The target is large ribosomal subunit protein bL21 from the Patescibacteria group.

Target sequence: MKNFAVVRLAGKQHLVSEDDTLVVDGQLASANDTITLSEVLLLVRGDNCQVGTPLVGGASVQAKILSSGKGVKIDVSKFKAKSRYRRKMGFRPIKTTLKIGKIDSQ

Starting antibody Fv, with heavy (HC) and light (LC) chains each numbered sequentially: VH: QVQLVQSGAEVKKPGSSVKVSCKASGGFPSADKFSWVRQAPGQGLEYLGEVIHGFDEINYNKKFKGRVTITADKSTSTAYMELSSLRSEDTAVYYCARLLARQRLGDPAEMYWGQGTMVTVSS VL: DVVMTQSPLSLPVTLGQPASISCRSSQSLVDGIGVSHLNWFQQRPGQSPRRLIYKGSNRASGVPDRFSGSGSGTDFTLKISRVEAEDVGVYYCMQDLQTPYTFGQGTKLEIK

In silico complex, binder last:
């Protein structure tokens, strides 16, 4: 039926299928730009499952940027105990919304 | 080395159709955008449409609605543009262009152009 | 459709002197994250177009640093700091914010 993959993007793993919408932390990106996600850790196609060691060679997941922007402001004061200085500004992580396209394999 | 090689020049009669091919070297990545642009002799550039195969997305310039068909053949790494019901005003050089998908959110997208295909429509 | 208007349409320049080309769009080219969707292309005589500038001010790979793009919103400028003989050709601005993508009329740069 649908193909599935686990991809690593922006330091996190995401389980995706074709036509999914995925929200990630990341750099601002213009809408309608396309991206090829090449860090595929797991690929399932029908009854066939390929597990990466660490990556599934020749696999990629195509995605398109739907939107990007700064998200909800987060208070990062809990991190000051682990550093020698205090963060004084609020932190608004960049959120980028992706539309998942085809999952390609060799 | 990314290259786009287009089919050769064509001479056509009014009312017929032309299909221009654009073969991509190095495979046919499904997230790349393939665009078609034309240039009448001595004139500027005009967008015809684009395809992103990985999303089954085709966008056409409404000026050409119903006359332009953009397709792709992944097995041969070739994009096609077909223009039907040709008129003398369709005489132009037809270009394909490829905008590579980025690999990371912050990467620039690189763009490449084919050499152009002259299509002459004359009675 | 977004109308792109260039000026001048003809630009004779002395070698080694600067050149400036203006492009105005009929509506803002800025997207929701503040990026201007304005490109500049160069077409040398008998050649395919080549992208010089994308997203308003970013130089494409392999483009000499004497080319720069500036502006935002509806008014954009391409500058060549010192014109060289190889710069002869036609320059087009193009918007890719919304389909159909549209080009300016072109500016023909010639050496005096």

All structures and outcomes described here are computed predictions and may not reflect real binding.

## Trial 1: HC Pro29 to Gln

HC Pro29, in CDR-H1, makes no consistent contact with the target. The Gln variant is predicted to perform better than the starting design and becomes the working design. Gln29 only grazes target Thr36, Ser60 and Gln62, so the benefit may come partly from releasing proline's constraint on the backbone.

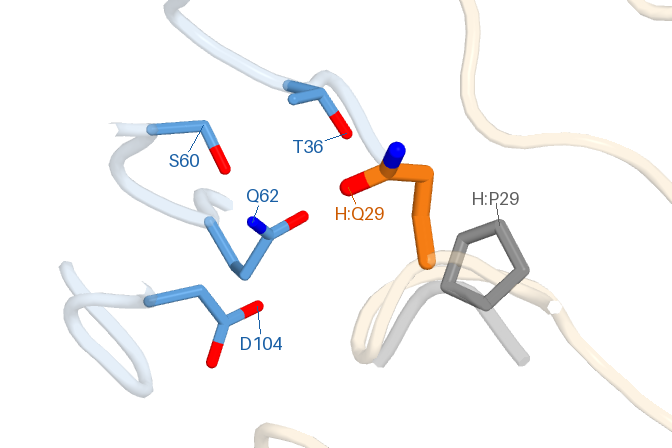
HC Pro29 (gray) to Gln (orange), with target Thr36, Ser60, Gln62 and Asp104 in blue. Throughout, dashed lines are the polar contacts of just the one model drawn; the discussion ignores those that don't recur across predictions.

## Trial 2: HC Ser30 to Glu

HC Ser30 rests against target Gln62 and hydrogen bonds to Asp104. With Glu here, the binder is expected to bind less avidly than the working design, so Ser stays. Glu30 reaches target Gln62 and Lys102 but brings its negative charge close to Asp104, making repulsion a likely cause. HC Ala31 also loses a backbone hydrogen bond to target Gln62.

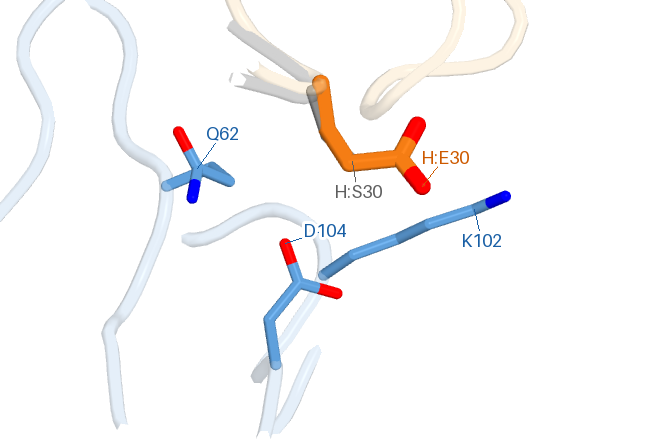
HC Ser30 to Glu, with target Gln62, Lys102 and Asp104.

## Trial 3: HC Phe55 to Tyr

In CDR-H2, HC Phe55 lies across target strand residues Gln62, Ala63, Lys64, Lys99 and Gly101. Comparing Tyr with Phe gives the working design a large predicted advantage, and Phe is retained. The variant cannot be placed reliably on the target, so contacts cannot explain the cost of the added hydroxyl.

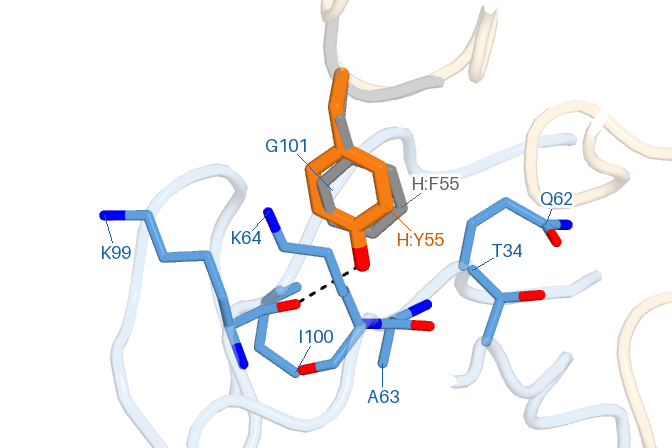
HC Phe55 to Tyr, with target Gln62, Ala63, Lys64, Lys99 and Gly101.

## Trial 4: HC Gln29 to Leu

HC Gln29 brushes target Thr36, Ser60 and Gln62. In the model, the Leu variant performs about on par with the working design, which keeps Gln. Leu29 packs against target Thr36, and HC Lys74 gains a salt bridge to target Asp104, but HC Ala31 and His53 each lose a hydrogen bond. The gains and losses plausibly cancel.

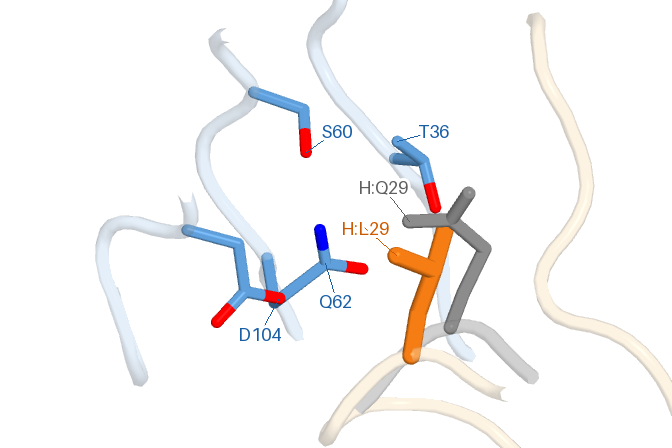
HC Gln29 to Leu, with target Thr36, Ser60 and Gln62.

## Trial 5: HC Phe55 to Trp

This change enlarges the ring covering the target patch around Ala63 and Gly101. The Trp variant is expected to bind far less avidly than the working design and is set aside. Trp55 keeps most of the packing but loses target Lys99, while hydrogen bonds from HC His53 to target Lys102 and from the HC Gly106 backbone to target Gln27 disappear. The bulkier ring probably disturbs the fit.

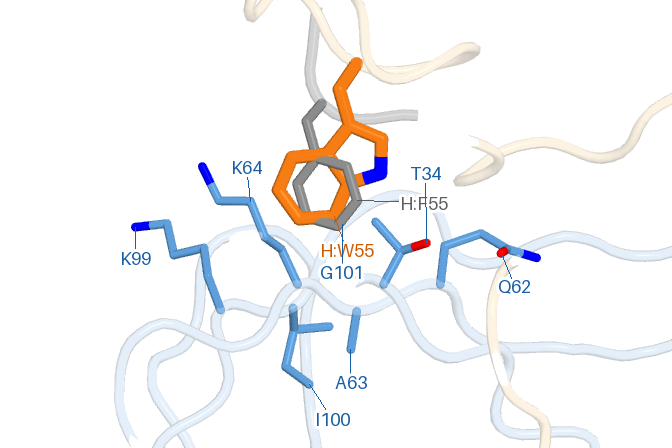
HC Phe55 to Trp, with target Gln62, Ala63, Lys64, Lys99 and Gly101.

## Trial 6: HC Lys33 to Arg

In the working design, HC Lys33 of CDR-H1 makes only glancing contact with target Asn32. The predicted binding advantage goes to the Arg variant, and the change is carried forward. Arg33 hydrogen bonds to the backbone of target Asn32, probably helped by its longer reach and additional donor groups.

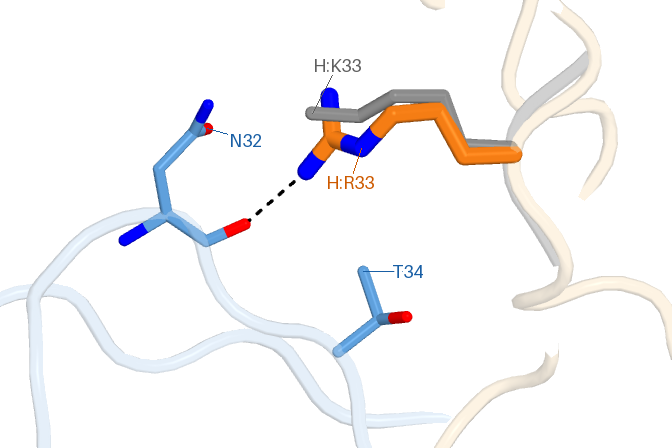
HC Lys33 to Arg, with target Asn32 and Thr34.

## Trial 7: HC Ala31 to Tyr

HC Ala31, also in CDR-H1, touches target Gln62 and forms a backbone hydrogen bond to Thr34. The Tyr variant is predicted to perform far worse than the working design, so Ala remains. Tyr31 contacts target Gln62, Gly101 and Lys102 and hydrogen bonds to the Lys102 backbone, but the binder shifts, and HC Ser30, Ile52 and His53 lose contacts. There seems to be too little room for the ring.

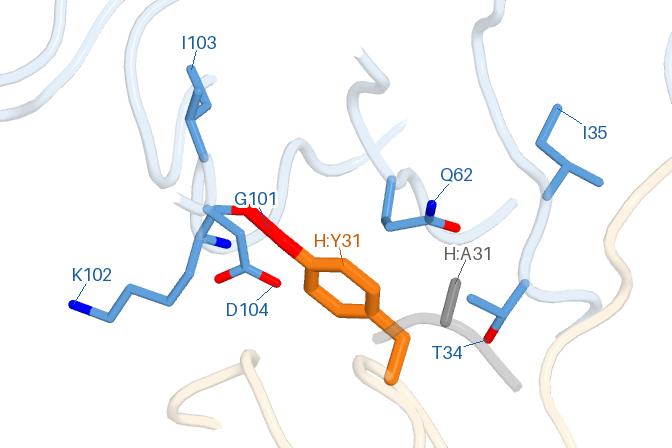
HC Ala31 to Tyr, with target Thr34, Gln62, Gly101 and Lys102.

## Trial 8: HC His53 to Gln

HC His53, in CDR-H2, hydrogen bonds to target Lys102. The binder with Gln is expected to bind much less avidly, and the working design keeps His. Gln53 finds no lasting partner, HC Asp56 loses its salt bridge to target Lys102, and HC Ala101 leaves target Thr34 and Ile35. The rigid imidazole may organize this region in a way that a flexible amide cannot.

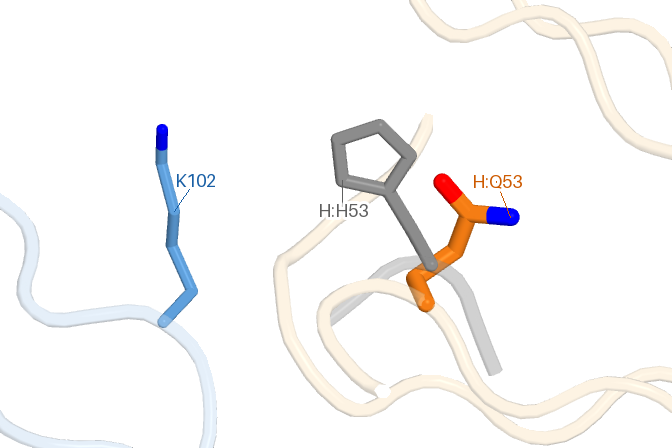
HC His53 to Gln, with target Lys102.

## Trial 9: HC Phe55 to Tyr, with Arg33

With HC Arg33 now present, HC Phe55 covers the same target patch as before. The prediction strongly favors the working design over the Tyr variant, so Phe stays. This time Tyr55 is modelled hydrogen bonding to the target backbone at Gln62, Ala63, Lys64 and Lys99. However, it no longer packs against Gln62 or Lys99, and HC His53 loses its bond to target Lys102. Accommodating the hydroxyl apparently costs more than its bonds return.

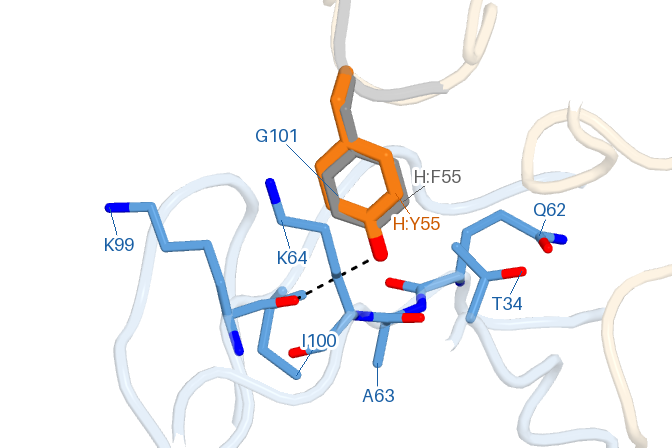
HC Phe55 to Tyr, with target Gln62, Ala63, Lys64, Lys99 and Gly101.

## Trial 10: HC Leu105 to Tyr

HC Leu105, in CDR-H3, makes hydrophobic contact with target Ile35 and Ile65. In the model, the Tyr variant performs worse than the working design and is dropped. Tyr105 settles against target Leu28 instead, and HC Ala101 also loses contact with target Ile35. Leucine's smaller, branched shape probably fits the isoleucines better.

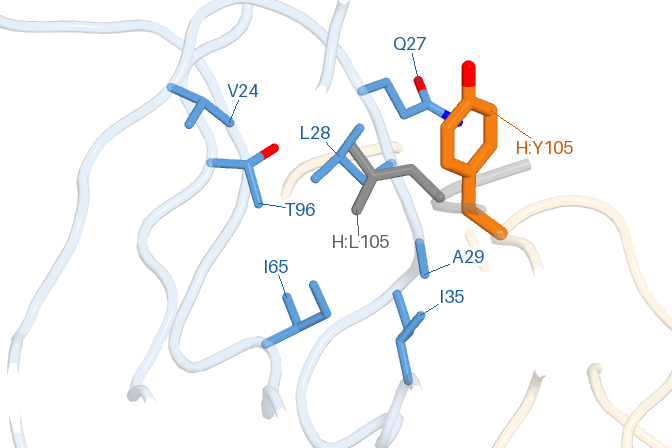
HC Leu105 to Tyr, with target Leu28, Ile35 and Ile65.

## Trial 11: HC Leu105 to Arg

Here a charged side chain replaces the leucine that meets target Ile35 and Ile65. This binder is expected to bind far less avidly than the working design, so Leu is kept. Arg105 merely skims target Gln27 and Leu28, and HC His53 and Asp56 lose their bonds to target Lys102. Like Tyr, Arg gives up the isoleucines, but it finds little packing in exchange, which may explain the larger penalty.

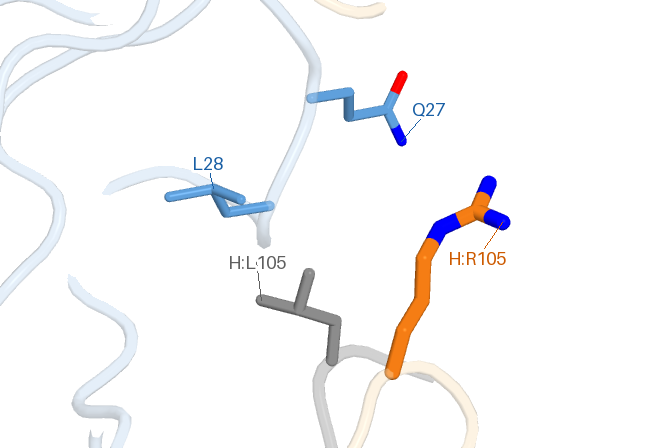
HC Leu105 to Arg, with target Gln27 and Leu28 and the old binder laid onto the new pose.

## Trial 12: HC Phe55 to Asp

A short carboxylate replaces the ring that spans target Gln62, Ala63, Lys64, Lys99 and Gly101. The computed comparison gives the working design a wide lead, and it stands unchanged. No reliable binding arrangement emerges for the variant. Loss of the ring's packing is a plausible cause, although no contacts confirm it.

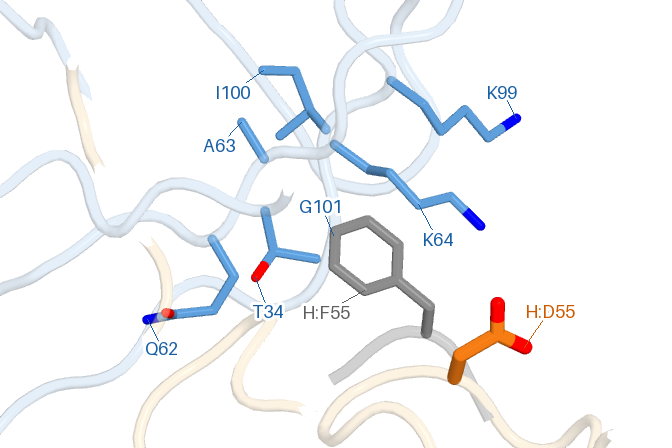
HC Phe55 to Asp, laid onto the earlier design's pose, with target Gln62, Ala63, Lys64, Lys99 and Gly101.

## Trial 13: HC Arg102 to Leu

HC Arg102, in CDR-H3, lies against target Asp33 and Ile35, forms a salt bridge with Asp33, and pairs backbone to backbone with Thr34 and Thr36. The Leu variant is predicted to outperform the working design and replaces it. Leu102 preserves the backbone hydrogen bonds and the Ile35 contact while giving up the salt bridge. No new contact explains the gain, but a nonpolar side chain may be easier to bury beside target Ile35, and LC Lys55 still pairs with target Asp33.

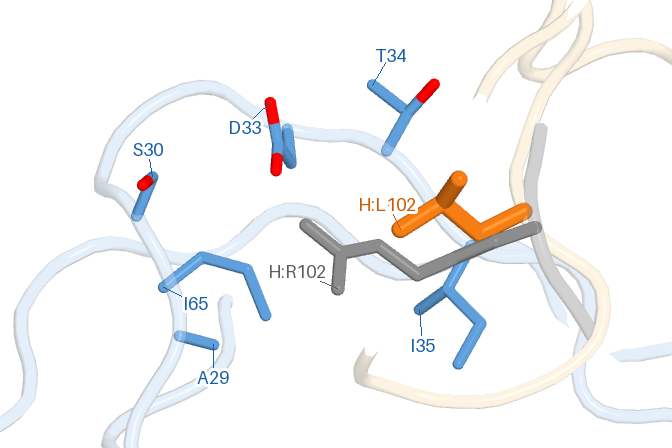
HC Arg102 to Leu, with target Asp33, Thr34 and Ile35.

## Trial 14: HC Gln103 to Leu

The neighboring HC Gln103 lightly touches target Ile35 and Thr36. With Leu here, the binder is expected to bind less avidly than the working design, so Gln remains. Leu103 only grazes target Thr36, HC His53 loses its backbone hydrogen bond to target Lys102, and LC Ile33 trades target Leu28 and Ala29 for Ser30. The change seems to unsettle other contacts while burying little of the new side chain against the target.

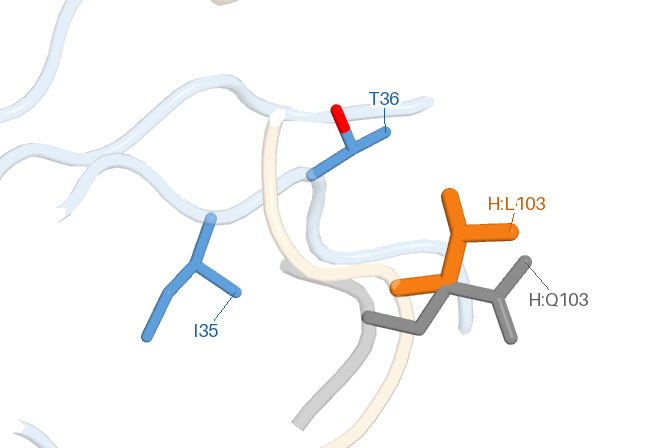
HC Gln103 to Leu, with target Ile35 and Thr36.

## The resulting design

The best design of the series combines HC Pro29 to Gln, Lys33 to Arg and Arg102 to Leu. It is predicted to bind far better than the starting design, with a confidently modelled interface.

Final sequence: VH: QVQLVQSGAEVKKPGSSVKVSCKASGGFQSADRFSWVRQAPGQGLEYLGEVIHGFDEINYNKKFKGRVTITADKSTSTAYMELSSLRSEDTAVYYCARLLALQRLGDPAEMYWGQGTMVTVSS VL: DVVMTQSPLSLPVTLGQPASISCRSSQSLVDGIGVSHLNWFQQRPGQSPRRLIYKGSNRASGVPDRFSGSGSGTDFTLKISRVEAEDVGVYYCMQDLQTPYTFGQGTKLEIK

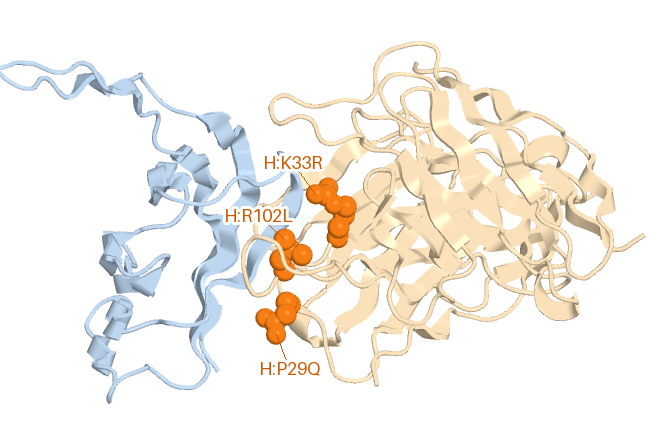
The final complex, with the target in pale blue, the binder in pale orange and side chains that differ from the start as orange spheres.

Against this target, the predictions favor closely fitting nonpolar side chains on its strands: Phe at HC 55 on the patch around target Ala63 and Gly101, and Leu at HC 102 and 105 beside target Ile35. Backbone pairing with target Thr34 and Thr36 accompanies this packing, and LC Ile33 covers target Leu28, Ala29 and Ser68.

Around these contacts, the predictions favor His at HC 53 for target Lys102, Arg at HC 33 for the target Asn32 backbone, and small residues at HC 30 and 31. HC Asp56, HC Glu57 and LC Lys55 supply modelled salt bridges to target Lys102, Lys64 and Asp33, respectively, although no trial varies them. Gln and Leu serve about equally at HC 29, while Gln is preferred to Leu at HC 103.

The changes to avoid, according to the predictions, are a negative charge near target Asp104, a bulky ring at HC 31, Gln at HC 53, Tyr or Arg at HC 105, and a larger or more polar replacement for HC Phe55, even one as similar as Tyr.